# Fitting a helical minibinder to mitochondrial Hsp10

A protein surface built largely from loops poses a mixed chemical problem. Nonpolar side chains lie among charged ones and exposed backbone groups, and a binder that displaces water there has to suit all of them. The site studied here, on the mitochondrial 10 kDa heat shock protein (Hsp10), is such a surface, and a 70-residue minibinder meets it with helices 1 and 3. All structures and changes in binding are predictions, not measurements.

Target sequence: MAATASAAAKQIQNKFKEVLPLLNRVLVKKPEVETVTKGGVVIPDGMEPKLNKATVVAVGPGEVSETGKVIPVGLKPGDEVILSNYDGIKIELENDEVYYLYKENEILAKVINE

Starting binder: SREIYMLYRRITDLVEDMLINGPTRAKLRELKDLHARLERAVIRDGGIPALMELVRRIQANIDMFEEMLQ

Predicted starting complex, target first:
Amino acid sequence: MAATASAAAKQIQNKFKEVLPLLNRVLVKKPEVETVTKGGVVIPDGMEPKLNKATVVAVGPGEVSETGKVIPVGLKPGDEVILSNYDGIKIELENDEVYYLYKENEILAKVINE
Amino acid sequence: SREIYMLYRRITDLVEDMLINGPTRAKLRELKDLHARLERAVIRDGGIPALMELVRRIQANIDMFEEMLQ
């Protein structure tokens, strides 16, 4: 009964101005999941697209080895990738854009668009 | 160096915790301390440009969290 106030409080918190990834983290944009197709069919929550595709928006500077070498991320902004089943860290910006932060090793593949 | 490696990992863990759970004054103070220690270590090791860029990126995260807490 009193739980509705808790949901409203979550709506207010943690909108960020800008997030710049650290280490080997990769900020991605996921496509919107349509619950209604062009023909009006509702897609149940459990029937997401087979591939967890996303577009890289920003990449971290890379890991630093124990010897101090910077190991750059193997992805760049604009790359299309296939994500693992991990949800990532959801990042909501002040302009209502939603992104997700992933570790590089949680990204399964880069899509080649040649 | 081992110190730069460990500080960077610890800083990243703290930043991600603040992204998930929200910043607090206490966490921001710890982040600023770790950041200052990292900067000193990077300068001590010769101020390598790639590592100085890392230091600047962490400062940008600190500035964002500071703004959120005002």

Each candidate is made by mutating the running best, initially the starting binder, and is compared with it.

## Around the target's Leu20 to Leu23 loop

The first candidate changes tyrosine 8 to tryptophan in helix 1. The tyrosine rests on the target's Leu22, Leu23 and Val64 and hydrogen-bonds to its backbone at Leu23 and Gly62. The mutation is predicted to be deleterious and is dropped. Trp8 keeps only the packing against Leu23 and Val64, while the binder's Arg2 and Thr12 also lose contacts. The larger ring may nudge helix 1 out of place.

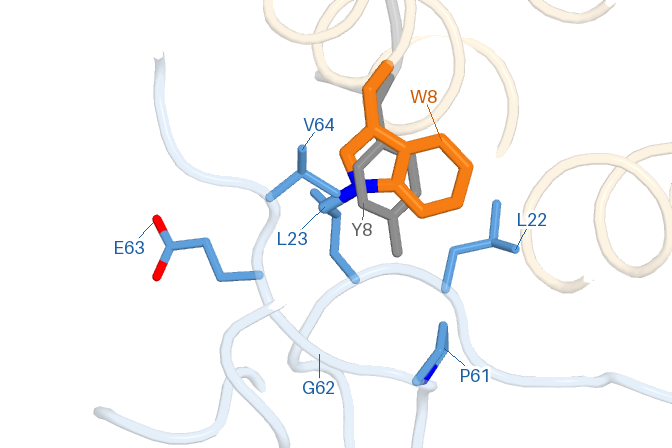
Tyrosine 8 to tryptophan near the target's Leu22, Leu23, Gly62 and Val64, with the old side chain gray, the new one orange and target residues blue. Each close-up shows one of several predicted models, with close polar atoms joined by dashes; some don't hold up in repeat predictions, and the text doesn't count them.

On helix 3, asparagine 61 to glutamate replaces a residue that hydrogen-bonds to the backbone of the target's Leu20. By the model, this candidate is less likely to bind, so Asn61 stays. Glu61 still makes that bond, and the contacts alone do not explain the loss. A negative charge may be costly to shield from water beside this nonpolar stretch.

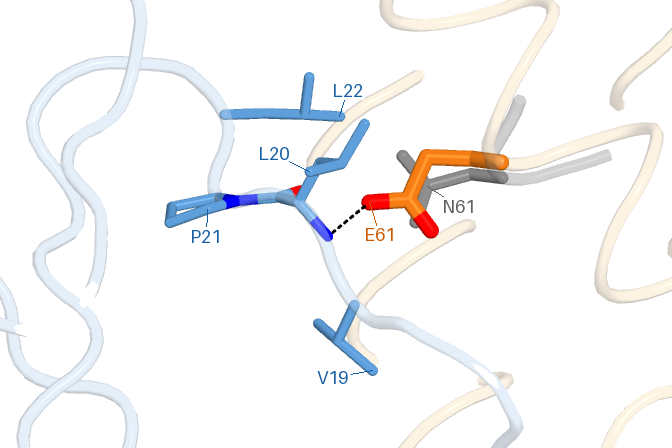
Asparagine 61 to glutamate beside the target's Val19, Leu20, Pro21 and Leu22.

Leucine 54 to tryptophan and arginine 57 to phenylalanine come together in helix 3. Both original residues touch the target's Pro61, and the arginine also lies along its Leu20 and Leu22 and hydrogen-bonds to its backbone at Pro21 and Val59. A far weaker binder is expected, and the pair is discarded. No reliable bound arrangement emerges. Added bulk and lost hydrogen-bond donors are both plausible causes, but neither mutation can be singled out.

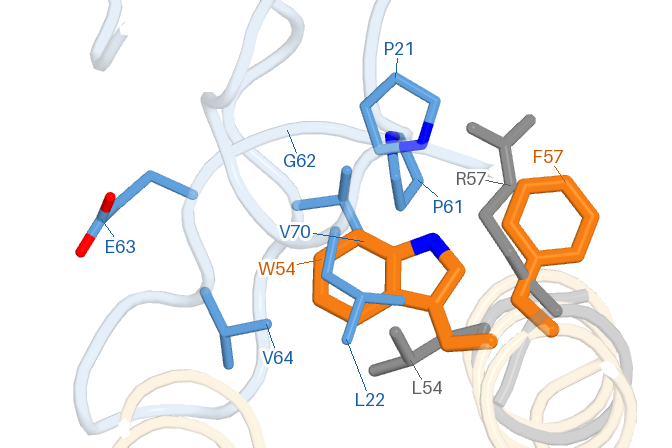
Leucine 54 to tryptophan and arginine 57 to phenylalanine, with the target's Pro21, Leu22, Pro61 and Val64.

Next is isoleucine 58 to tryptophan, at a helix 3 position that sits against the target's Leu22. This is predicted to be strongly deleterious, and Ile58 is retained. The model cannot place the binder with confidence, perhaps because an indole ring does not fit the space that isoleucine fills.

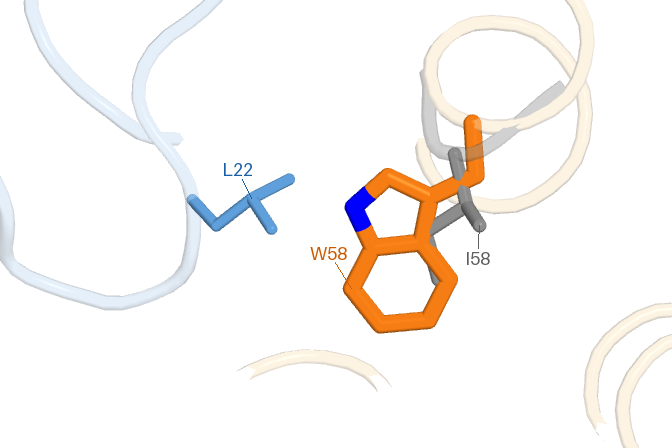
Isoleucine 58 to tryptophan next to the target's Leu22.

Another candidate combines arginine 2 to histidine with leucine 54 to aspartate. Arg2, at the start of helix 1, shares a backbone hydrogen bond with the target's Glu66, while Leu54 leans on the target's Pro61. The pair is predicted to be beneficial and enters the running best. His2 only grazes Glu66, whereas Asp54 keeps the Pro61 contact and hydrogen-bonds to the target's Leu23 backbone. Elsewhere in the binder, Glu53 reaches that proline, Tyr8 gives up its hydrogen bonds and Val15 leaves the target's Leu22. Aspartate may be a better partner for this backbone than Tyr8, although its contribution cannot be separated from that of His2.

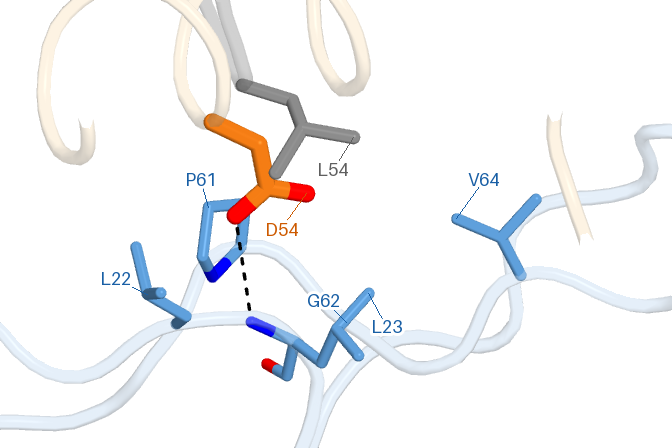
Leucine 54 to aspartate among the target's Leu22, Leu23, Pro61 and Gly62.

## Helix 3 along the target's Phe16 to Leu22

Methionine 64 to leucine alters a side chain that touches the target's Phe16 and Val19 in the running best. The model finds binding much less likely, and the mutation is set aside. Leu64 reaches only Phe16, and the binder's Asp54 loses its hydrogen bond, though Val15 regains the target's Leu22. Methionine's longer, unbranched chain probably follows this surface in a way that leucine cannot.

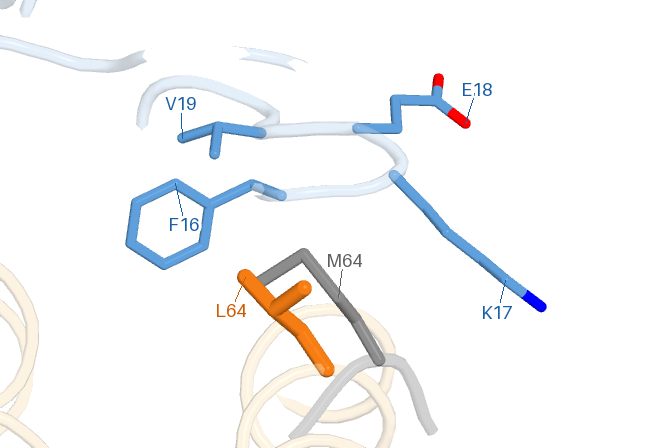
Methionine 64 to leucine beside the target's Phe16, Lys17, Glu18 and Val19.

The following mutation is asparagine 61 to tyrosine. By now the asparagine only brushes the target's Glu18, Leu20 and Leu22. This candidate is expected to be a stronger binder and becomes the running best. Tyr61 lies against the target's Val19 and Leu22 and hydrogen-bonds to its Leu20 backbone. The binder's Met64 picks up the target's Lys17, while its Leu19 loses the target's Val19. Tyrosine likely suits the spot because it offers both nonpolar surface and a hydrogen bond, without glutamate's charge.

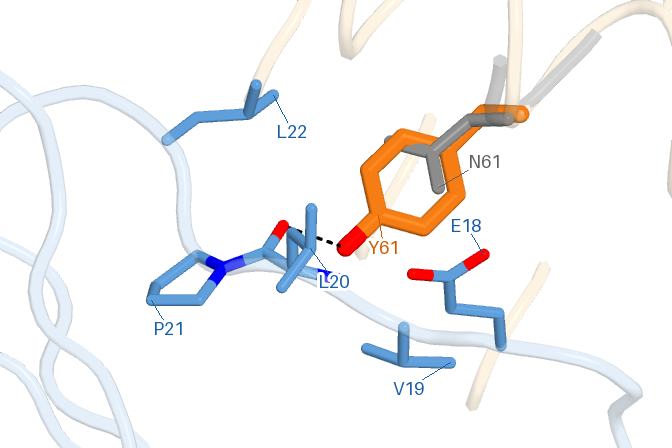
Asparagine 61 to tyrosine with the target's Glu18 through Leu22.

## The helix 1 face and the flanks of helix 3

Threonine 12 to valine removes a hydroxyl from a helix 1 residue touching the target's Leu22 and Leu23. The predicted effect is neutral, so threonine remains. Val12 keeps the same partners, and the binder's Val15 returns to Leu22. Threonine and valine are similar in shape, which suggests that the hydroxyl matters little.

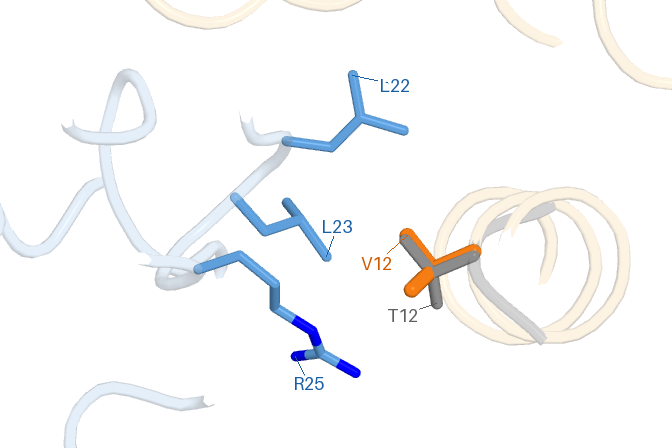
Threonine 12 to valine near the target's Leu22, Leu23 and Arg25.

Tyrosine 8 to leucine is then paired with methionine 68 to alanine. Tyr8 rests on the target's Leu23 and Val64, and Met68, at the end of helix 3, on its Asn14 and Phe16. By the model, binding is about as likely as before, and the pair is not kept. Leu8 preserves the tyrosine's packing, while Ala68 touches the target's Ile12 in place of methionine's partners. Other contacts come and go along both helices. The mutations could each be harmless, or their effects could cancel.

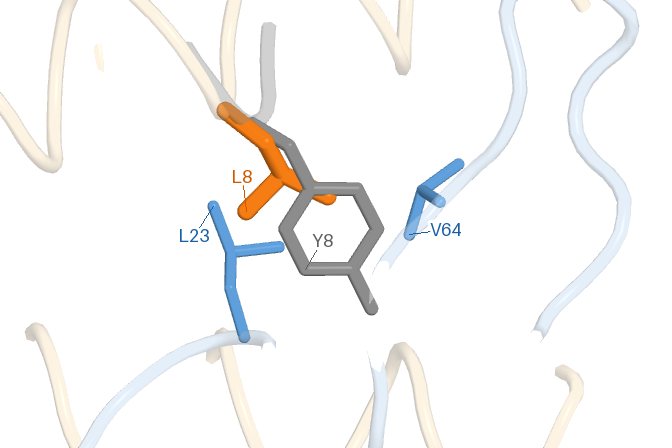
Tyrosine 8 to leucine against the target's Leu23 and Val64.

Glutamate 53 to phenylalanine changes a helix 3 residue lying against the target's Pro61. The candidate is expected to be a much weaker binder and is rejected. Phe53 finds no lasting partner, and the binder's Arg57 loses both its packing on Pro61 and its hydrogen bond to the target's Val59, although some contacts form elsewhere. The ring may disturb how this part of the helix sits on the loop.

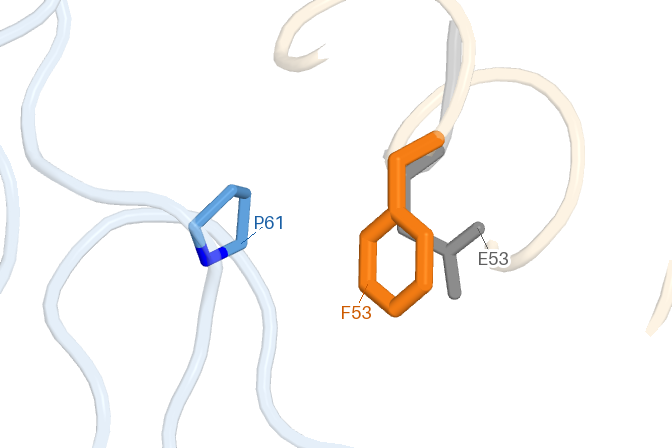
Glutamate 53 to phenylalanine near the target's Pro61.

In helix 1, methionine 18 to glutamine replaces a residue with only a glancing contact to the target's Phe16. The mutation is predicted to be neutral, leaving the running best unchanged. Gln18 is just as peripheral, which probably explains why a polar side chain is tolerated.

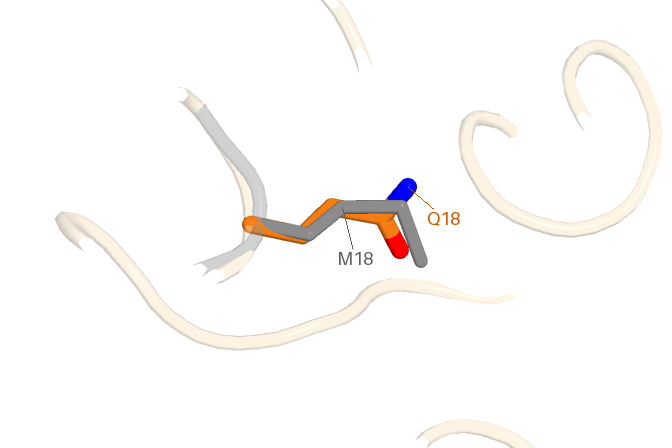
Methionine 18 to glutamine, with no target residue close enough to be drawn.

Tyrosine 8 to leucine is now made alone, again replacing the ring that covers the target's Leu23 and Val64. The model makes this candidate more likely to bind, and Leu8 is carried forward. It holds the same partners, while the binder's Val15 replaces Thr12 against the target's Leu22 and its Ala50 reaches the target's Pro61. With tyrosine's hydrogen bonds already gone, a smaller side chain may let the helices settle better. The comparison also implies that Ala68 offsets this benefit in the earlier pair.

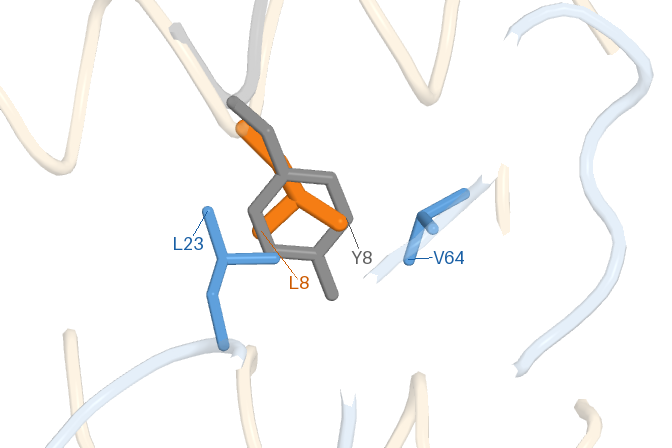
Tyrosine 8 to leucine, shown with the target's Leu23 and Val64.

## The target's Pro61 loop and Phe16 patch

Aspartate 54 to glutamine lengthens and neutralizes the residue that touches the target's Pro61 and bonds to its Leu23 backbone. An equally strong binder, roughly, is expected, and Asp54 stays. Gln54 keeps these interactions, adding packing on Leu23 and a hydrogen bond to the target's Gly62 backbone, while the binder's Ala50 slips off Pro61. Hydrogen bonding seems to matter more here than charge, and the extra contacts bring no evident gain.

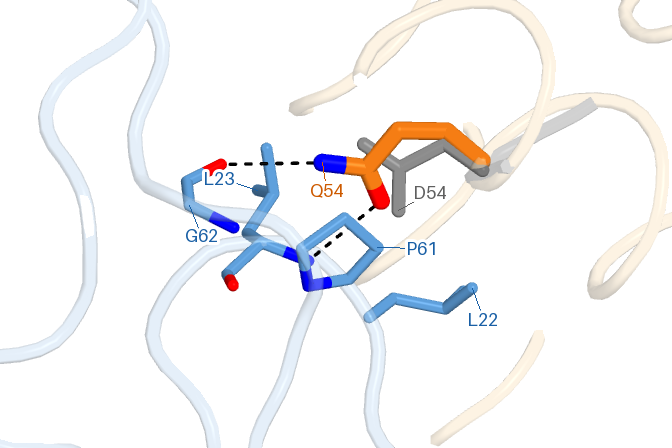
Aspartate 54 to glutamine among the target's Leu22, Leu23, Pro61 and Gly62.

With arginine 57 to lysine, the outgoing side chain spans the target's Leu20, Leu22 and Pro61 and bonds to its backbone at Pro21 and Val59. This is predicted to be neutral and is not adopted. Lys57 retains Leu20, Leu22 and the Pro21 bond but lets go of Val59 and Pro61. A long, positive hydrogen-bond donor appears sufficient, perhaps helped by new packing elsewhere. Losing those same contacts is therefore unlikely to be the whole explanation for the Phe53 result.

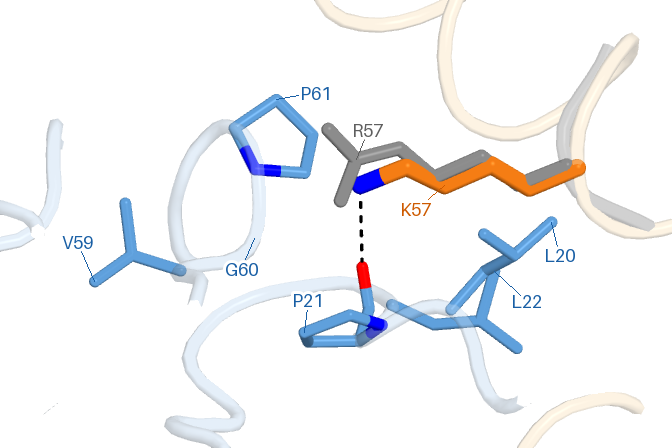
Arginine 57 to lysine with the target's Leu20, Pro21, Leu22, Val59 and Pro61.

Leucine 19 to glutamate in helix 1 accompanies phenylalanine 65 to leucine in helix 3. Leu19 nestles against the target's Phe16 and Ile91, whereas Phe65 scarcely reaches Phe16. Binding is far less likely by the model, and both mutations are dropped. No dependable complex is predicted. Placing a carboxylate on a hydrophobic patch is a likely cause, but losing Phe65 could also unsettle the binder's own packing.

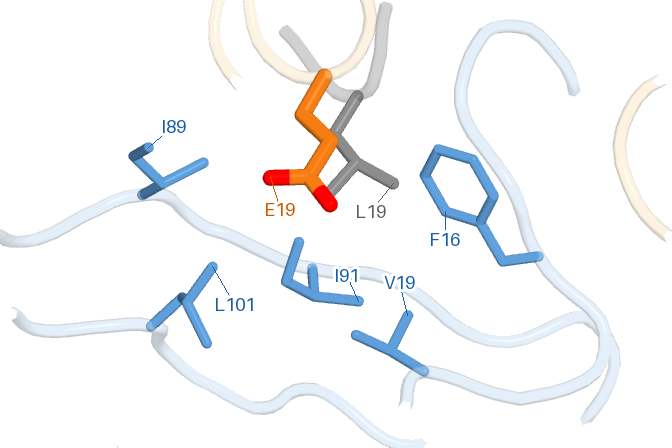
Leucine 19 to glutamate near the target's Phe16, Val19, Ile89, Ile91 and Leu101.

Glutamate 53 to isoleucine revisits a residue resting on the target's Pro61. The prediction is neutral, and glutamate is kept. Ile53 maintains the contact, though the binder's Ala50 and Arg57 lose theirs with that proline. The position apparently needs no charge and accommodates a branched aliphatic chain more easily than a phenyl ring.

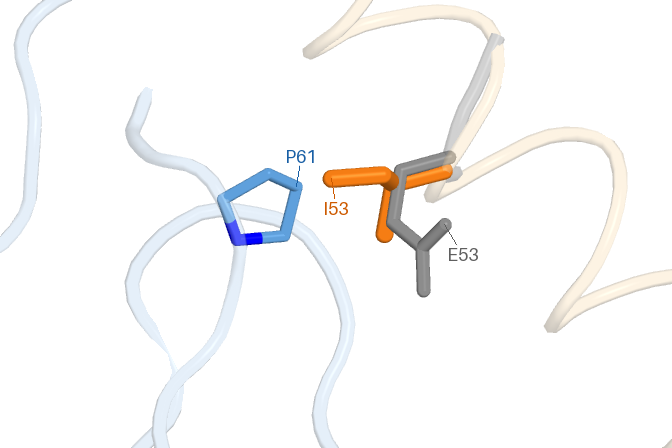
Glutamate 53 to isoleucine beside the target's Pro61.

## The whole interface

The overall best design carries arginine 2 to histidine, tyrosine 8 to leucine, leucine 54 to aspartate and asparagine 61 to tyrosine. It is expected to be a far stronger binder than the start, and its interface is modelled with confidence.

Final binder: SHEIYMLLRRITDLVEDMLINGPTRAKLRELKDLHARLERAVIRDGGIPALMEDVRRIQAYIDMFEEMLQ

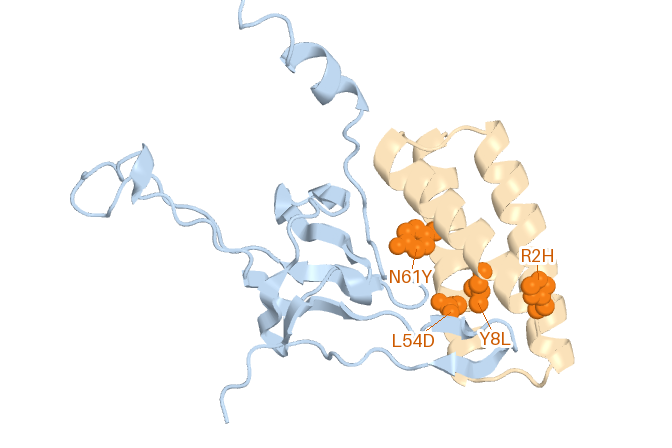
The final complex, with the target pale blue, the binder pale orange and the side chains that differ from the start as orange spheres.

The predictions favor a binder that covers the target's nonpolar loop residues while hydrogen-bonding to the backbone between them. Around the target's Leu22, Leu23 and Val64, that means moderately sized side chains: leucine at binder position 8, threonine or valine at 12 and isoleucine at 58. Helix 3 serves the backbone with aspartate or glutamine at 54, arginine or lysine at 57 and tyrosine at 61. Near the target's Phe16, the model prefers methionine at binder positions 64 and 68, and probably a hydrophobic residue at 19. The binder's Glu16 and Glu67 form salt bridges with the target's Arg25 and Lys17, respectively, though their value is untested.

The predictions argue against tryptophan at binder positions 8 and 58, phenylalanine at 53, glutamate at 61 and leucine at 64. Aromatic rings at 54 and 57 and glutamate at 19 also look unfavorable, although that evidence comes only from paired mutations.